How does an antibody hold a surface where acidic and basic side chains lie among exposed loop backbone and small hydrophobic patches? Each polar group it buries gives up water and needs a suitable partner in return. This is the problem posed by the BRCT domain of DNA ligase from Alkaliphilus oremlandii.

Target sequence: QQENIFLGKTVVVTGTLEKYGRKEIKELLEKLGAKVTGSVSKNTDFLLAGEAAGSKLEKAMEIIASGVETSLRIISEAEFEAML

Starting antibody Fv: VH: EVQLVESGGGLVQPGGSLRLSCAASGFKLYYFRMNWVRQAPGKGLEWVGEIDTLVDGSTTHYAESVKGRFTISRDDSKNSLYLQMNSLKTEDTAVYYCARIMRNSNEIDGEDKPEDPWGQGTTVTVSS VL: DIVMTQTPLSLSVTPGQPASISCKSSQSLVFRRGYNLLNWVLQKPGQSPQRLIYEASNRDSGVPDRFSGSGSGTDFTLKISRVEAEDVGVYYCMQIYSLITFGQGTKLEIK

All structures and outcomes here are computed, and none is measured. H: and L: mark the antibody's heavy and light chains, each numbered sequentially; target residues have no prefix. Each variant is built on and compared with the best design so far, called the reference.

Histidine in place of L:Arg32, in CDR-L1, is predicted to stabilize the complex greatly and becomes the reference. Arginine lies against Lys19, whereas histidine touches both Glu18 and Lys19. A mostly neutral ring probably eases repulsion from the lysine, although H:Arg33 loses its salt bridge to Glu18.

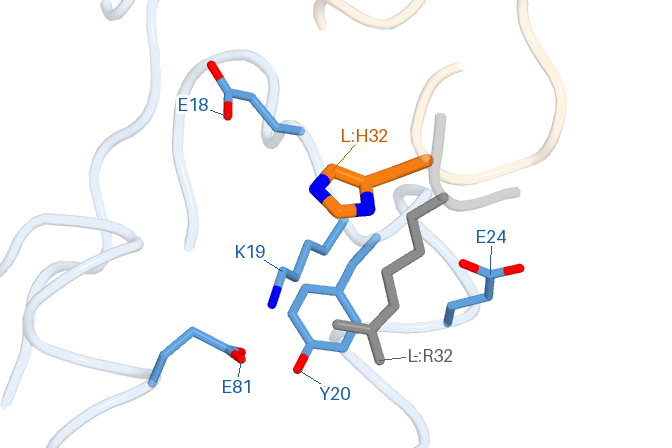
Histidine (new, orange) in place of L:Arg32 (old, gray), with target residues including Glu18 and Lys19 in blue. These views use one predicted model apiece and draw its polar contacts as dashes; the text goes by what most predictions agree on, which may be fewer bonds.

With glutamine in place of H:Asp56, in CDR-H2, the modelled interface deteriorates. Glutamine rests on Ser76, which aspartate only grazes, and H:Arg33 regains its bridge to Glu18. These gains leave the setback unexplained.

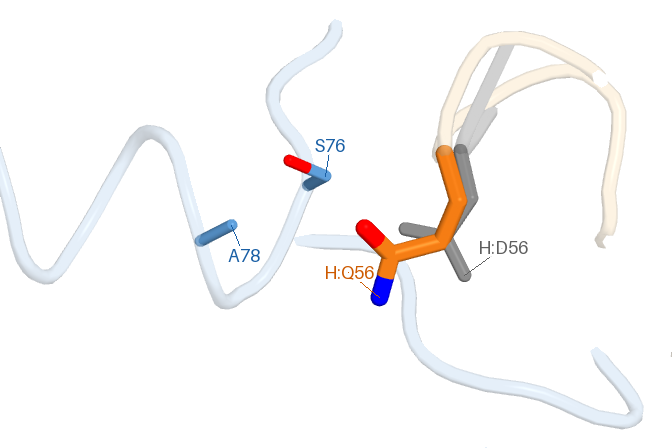
Glutamine in place of H:Asp56, with Ser76 and Ala78.

Arginine in place of L:Tyr35, in CDR-L1, improves the modelled interface and is carried forward. Tyrosine has no lasting target contact, while arginine donates a hydrogen bond to the Glu18 backbone. Its length and flexibility plausibly bring the carbonyl within reach.

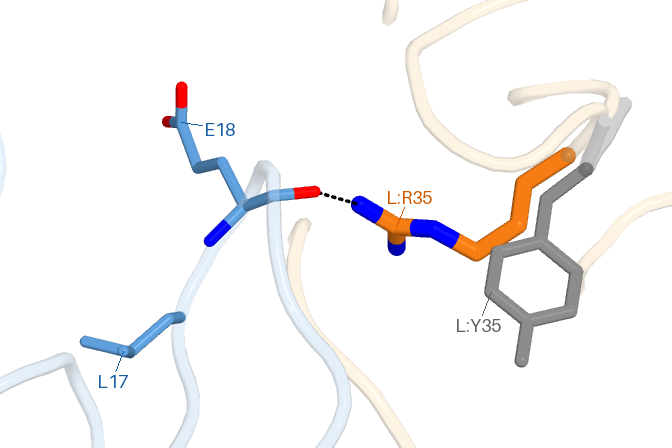
Arginine in place of L:Tyr35, with Leu17 and Glu18.

Tyrosine in place of H:Lys28, in CDR-H1, is predicted to destabilize the complex severely. Lysine lies along Glu58 on a target helix, but the ring scarcely reaches it. Losing a positive charge beside that carboxylate is a likely cost.

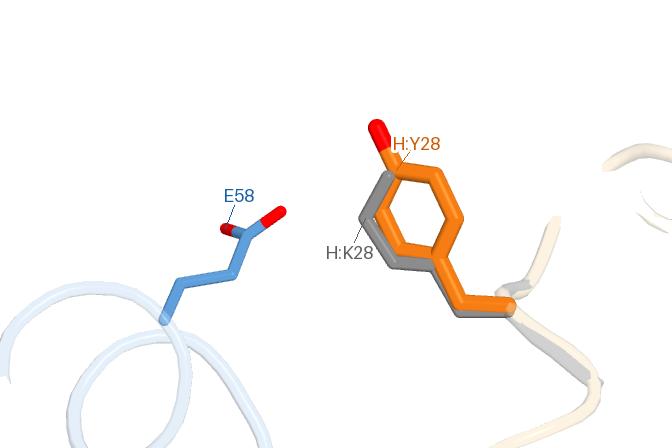
Tyrosine in place of H:Lys28, with Glu58.

With asparagine in place of H:Lys28 and aspartate in place of H:Tyr30, the modelled interface deteriorates sharply. Neither shorter side chain holds the target, so both contacts with Glu58 and the tyrosine's packing against Met61 disappear. Neighbouring H:Tyr31 also releases Gly54. The two substitutions' shares of the damage cannot be separated.

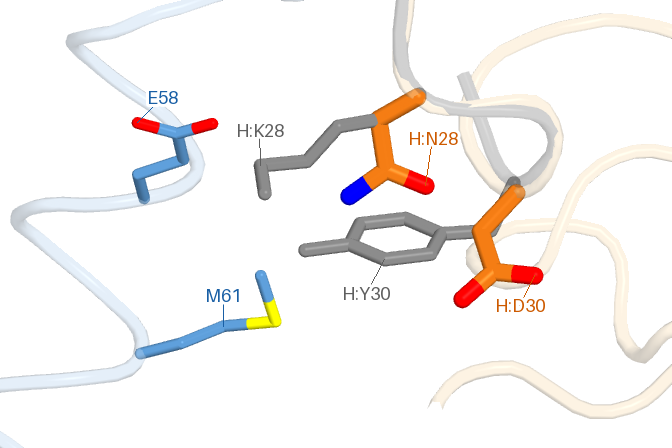
Asparagine in place of H:Lys28 and aspartate in place of H:Tyr30, with Glu58 and Met61.

Isoleucine in place of H:Tyr31 leaves predicted stability about unchanged. The tyrosine's contacts with Gly54, Leu57 and Glu58 go, while the main-chain hydrogen bond to Ala52 and packing against Ala52 and Ala53 survive. The ring apparently adds little on balance, despite all it touches.

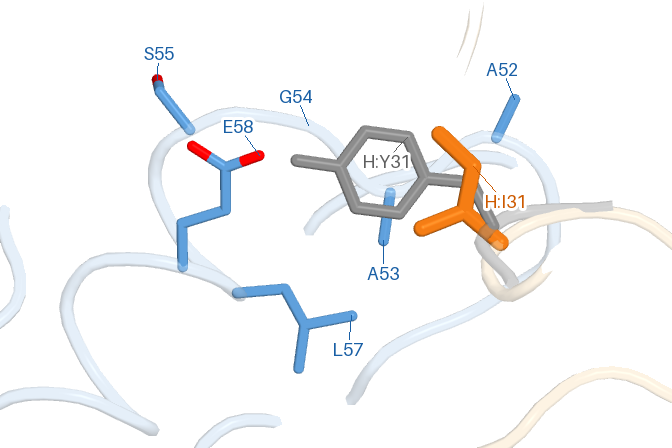
Isoleucine in place of H:Tyr31, with Ala52, Ala53, Gly54 and Glu58.

Aspartate in place of L:His32 is predicted to destabilize the complex greatly. It keeps the contact with Lys19 and even adds a salt bridge, though L:Arg33 slips off Tyr20. Desolvating a carboxylate near Glu18 may cost more than the bridge returns. Histidine thus outperforms both charged residues tried here.

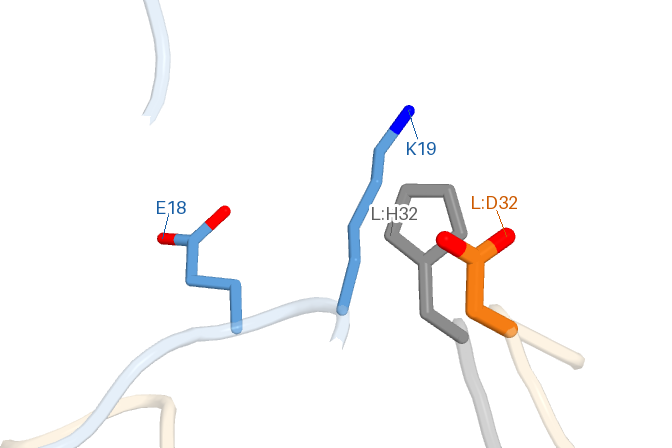
Aspartate in place of L:His32, with Glu18 and Lys19.

With asparagine in place of L:Arg33, the modelled interface deteriorates badly. Arginine leans on Tyr20 and forms a salt bridge with Glu24. Asparagine merely brushes Glu24, presumably lacking the reach and charge to do either job.

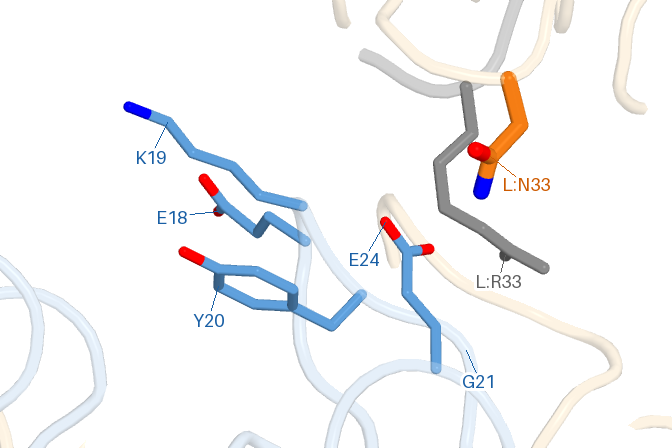
Asparagine in place of L:Arg33, with Tyr20 and Glu24.

Histidine in place of H:Phe32, in CDR-H1, is predicted to destabilize the complex. Phenylalanine covers Glu51 and Ala52; histidine keeps only Ala52, and the antibody's backbone hydrogen bonds to Glu51 rearrange. The smaller, more polar ring may fit this loop less well.

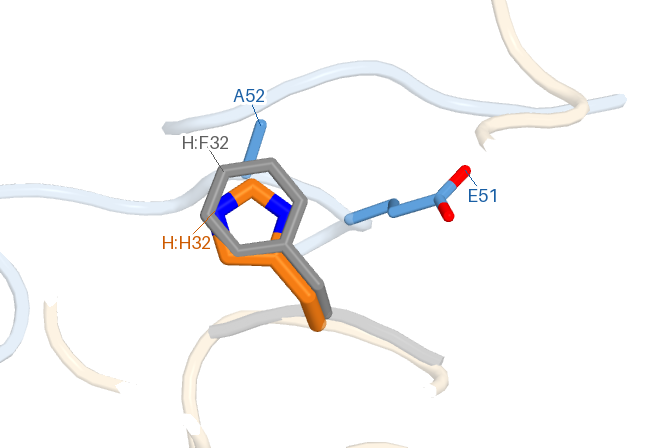
Histidine in place of H:Phe32, with Glu51 and Ala52.

Threonine in place of H:Ile101, in CDR-H3, makes the modelled interface deteriorate. Both residues only skim Glu51, yet the contacts around that glutamate shift. The effect is probably indirect, perhaps through the packing that supports the antibody loop.

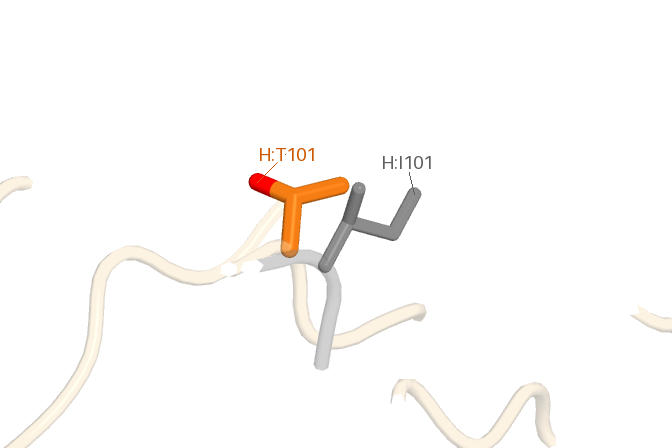
Threonine in place of H:Ile101, with no target residue near enough to draw.

Lysine in place of H:Asp56 is predicted to destabilize the complex strongly. It trades a marginal contact with Ser76 for a salt bridge to Glu18, while H:Lys28 leaves Glu58. These changes do not readily explain so large a penalty, but they show that a new ion pair guarantees nothing.

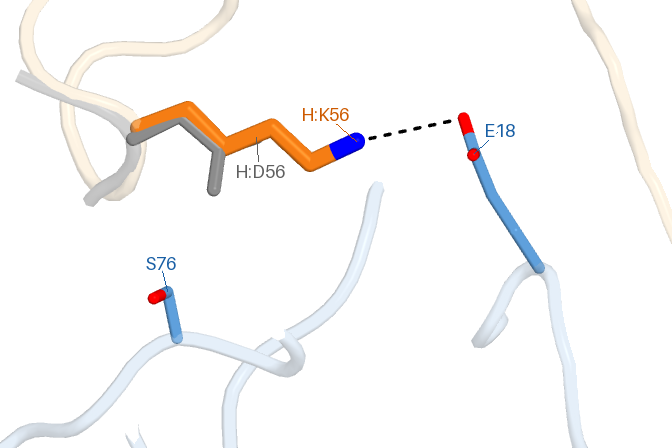
Lysine in place of H:Asp56, with Glu18 and Ser76.

With methionine in place of H:Leu54, in CDR-H2, the modelled interface deteriorates. Methionine settles against Met61, which leucine hardly reaches, but H:Lys28 again loses Glu58. The longer side chain may disturb the fit along this helix.

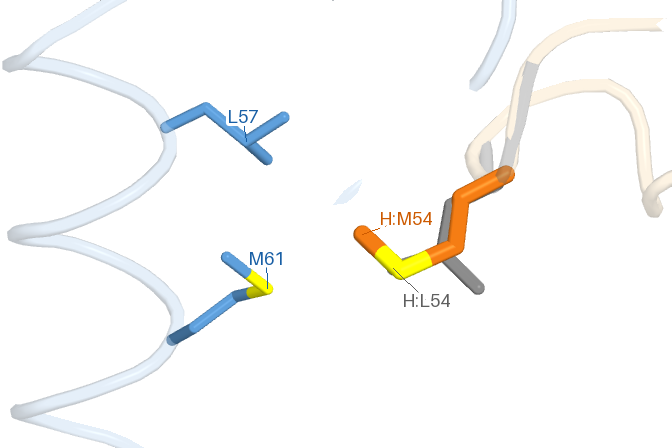
Methionine in place of H:Leu54, with Leu57 and Met61.

Glutamate in place of H:Tyr31, together with serine in place of H:Glu107 in CDR-H3, is predicted to stabilize the complex, and both enter the reference. The new glutamate preserves hydrogen bonds to the Ala52 and Gly54 backbones, despite sitting near the like charge of Glu58. Serine, like its predecessor, only skirts Gly15, Thr16 and Arg22. Next door, however, H:Ile108 exchanges contact with Thr16 for packing against Val13 and a main-chain hydrogen bond with Gly15. That reseating may explain the gain, though neither substitution can be credited alone.

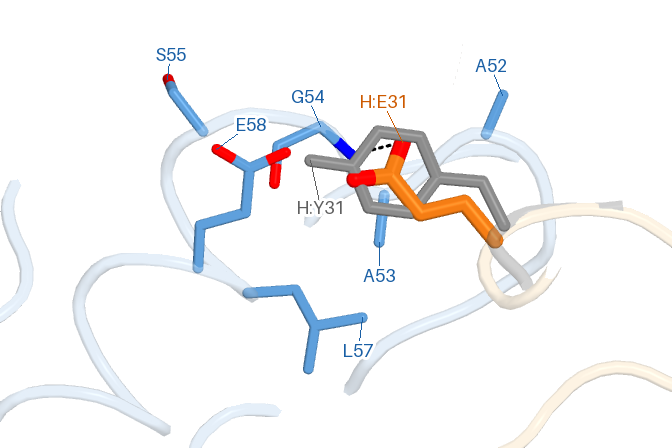
Glutamate in place of H:Tyr31, with Ala52, Gly54 and Glu58.

With alanine in place of H:Asp56 and glycine in place of H:Asn104, the modelled interface improves, giving a new reference. Alanine remains at the fringe of Ser76, while glycine, in CDR-H3, gives up packing against Thr16 and a hydrogen bond to the Leu17 backbone. Elsewhere H:Val55 reaches Ile75 and H:Glu31 bonds to the Ala53 backbone, as some packing around Glu51 is lost. Smaller residues may let the loops settle better, but their separate effects are unknown.

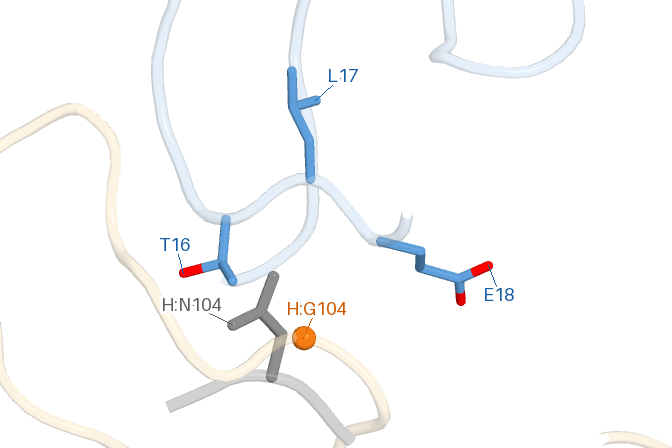
Glycine in place of H:Asn104, with Thr16, Leu17 and Glu18.

Glycine in place of H:Arg103, in CDR-H3, is predicted to destabilize the complex. Arginine lies against Glu18 and pairs with its charge. Glycine offers only a backbone hydrogen bond to Glu51, apparently too little compensation.

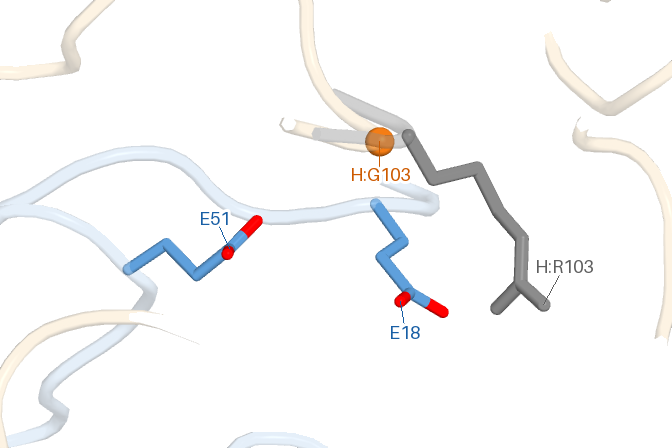
Glycine in place of H:Arg103, with Glu18 and Glu51.

With tyrosine in place of H:Phe32, the modelled interface holds roughly steady, and the reference stays. Either ring rests on Ala52, suggesting that the added hydroxyl is tolerated without contributing much.

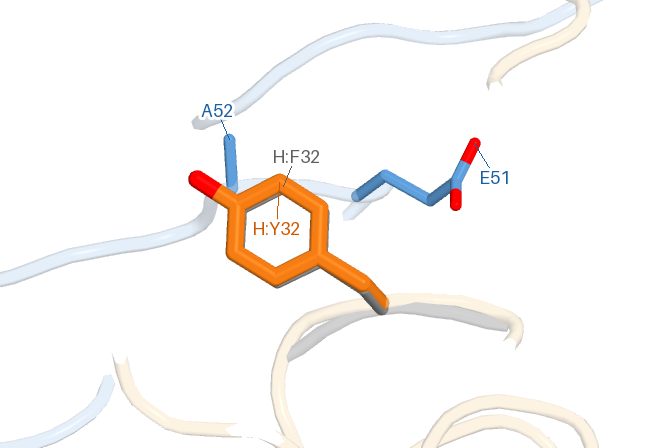
Tyrosine in place of H:Phe32, with Glu51 and Ala52.

Proline in place of H:Gly104 and aspartate in place of H:Gly110 are together predicted to destabilize the complex severely. The glycines make only glancing contacts, the first with Thr16 through Glu18 and the second with Arg22. Proline still grazes Thr16, and aspartate finds no stable partner. So little is lost directly that restricted CDR-H3 backbone geometry is a plausible cause, at either position or both.

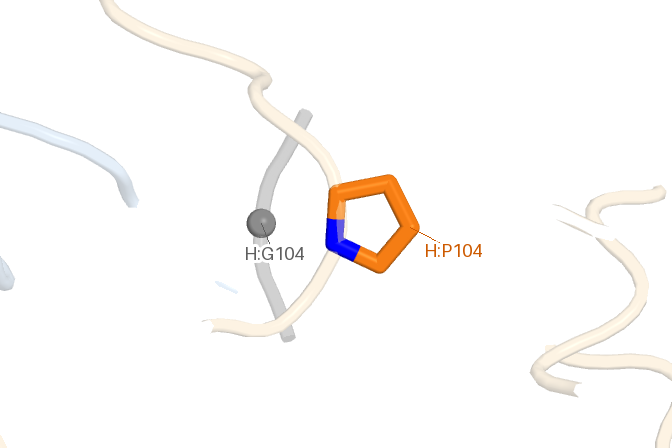
Proline in place of H:Gly104, with the old antibody overlaid on the new pose and no target residue near enough to draw.

With leucine in place of H:Glu31 and phenylalanine in place of H:Leu54, the modelled interface deteriorates. The new leucine retains the main-chain bond to Ala52 but loses the hydrogen bonds to Ala53 and Gly54. Phenylalanine gains no firmer hold on Met61, and H:Tyr30 comes off Leu57. Lost polar contacts or added bulk could each be responsible.

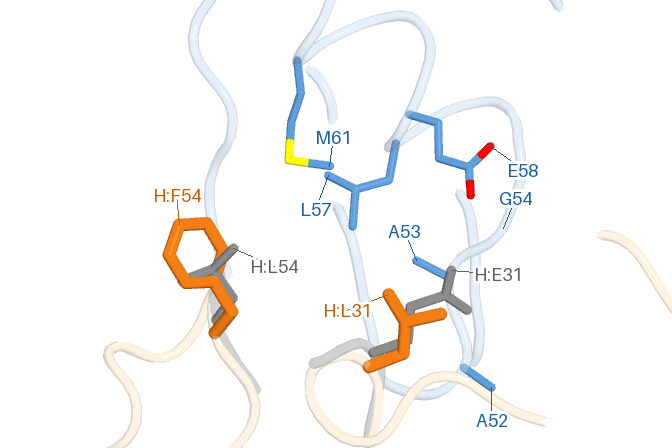
Leucine in place of H:Glu31 and phenylalanine in place of H:Leu54, with Ala52, Ala53, Gly54, Leu57 and Met61.

The best design overall carries L:His32, L:Arg35, H:Glu31, H:Ala56, H:Gly104 and H:Ser107. Its interface is modelled with confidence, and its complex is predicted to be far more stable than the starting one.

Final sequence: VH: EVQLVESGGGLVQPGGSLRLSCAASGFKLYEFRMNWVRQAPGKGLEWVGEIDTLVAGSTTHYAESVKGRFTISRDDSKNSLYLQMNSLKTEDTAVYYCARIMRGSNSIDGEDKPEDPWGQGTTVTVSS VL: DIVMTQTPLSLSVTPGQPASISCKSSQSLVFHRGRNLLNWVLQKPGQSPQRLIYEASNRDSGVPDRFSGSGSGTDFTLKISRVEAEDVGVYYCMQIYSLITFGQGTKLEIK

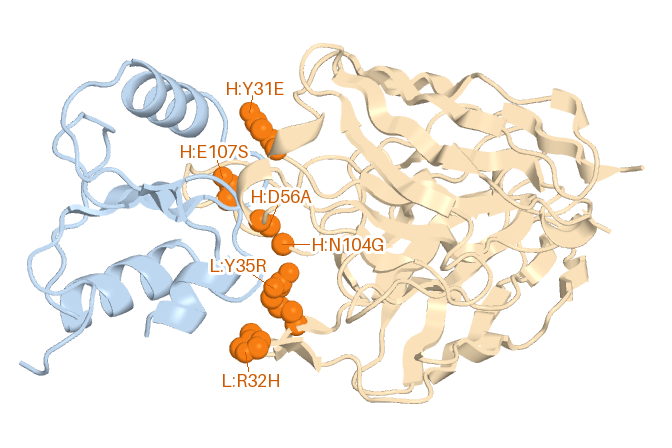
The whole final complex, with the target pale blue, the antibody pale orange and side chains that differ from the start as orange spheres.

The predictions favor long, positive side chains facing the target's glutamates: H:Lys28 at Glu58, H:Arg103 at Glu18 and L:Arg33 at Glu24, with L:Arg35 reaching the Glu18 backbone. Beside Lys19 they prefer the mostly neutral L:His32, and over Ala52 they accept either H:Phe32 or tyrosine. The position of H:Glu31 tolerates varied side chains, all of which keep the main-chain bond to Ala52. Hydrophobic packing comes from H:Tyr30, H:Val55 and H:Ile108, while H:Arg33 and H:Asp109 add salt bridges, although none of these is varied alone.

The models also favor the small residues H:Ala56, H:Gly104 and H:Ser107, each supported only as part of a pair. They argue against removing the positive side chains that meet the glutamates, enlarging the residues at heavy-chain positions 54 and 56, making H:Ile101 polar, or replacing H:Gly104 and H:Gly110 together with less flexible residues.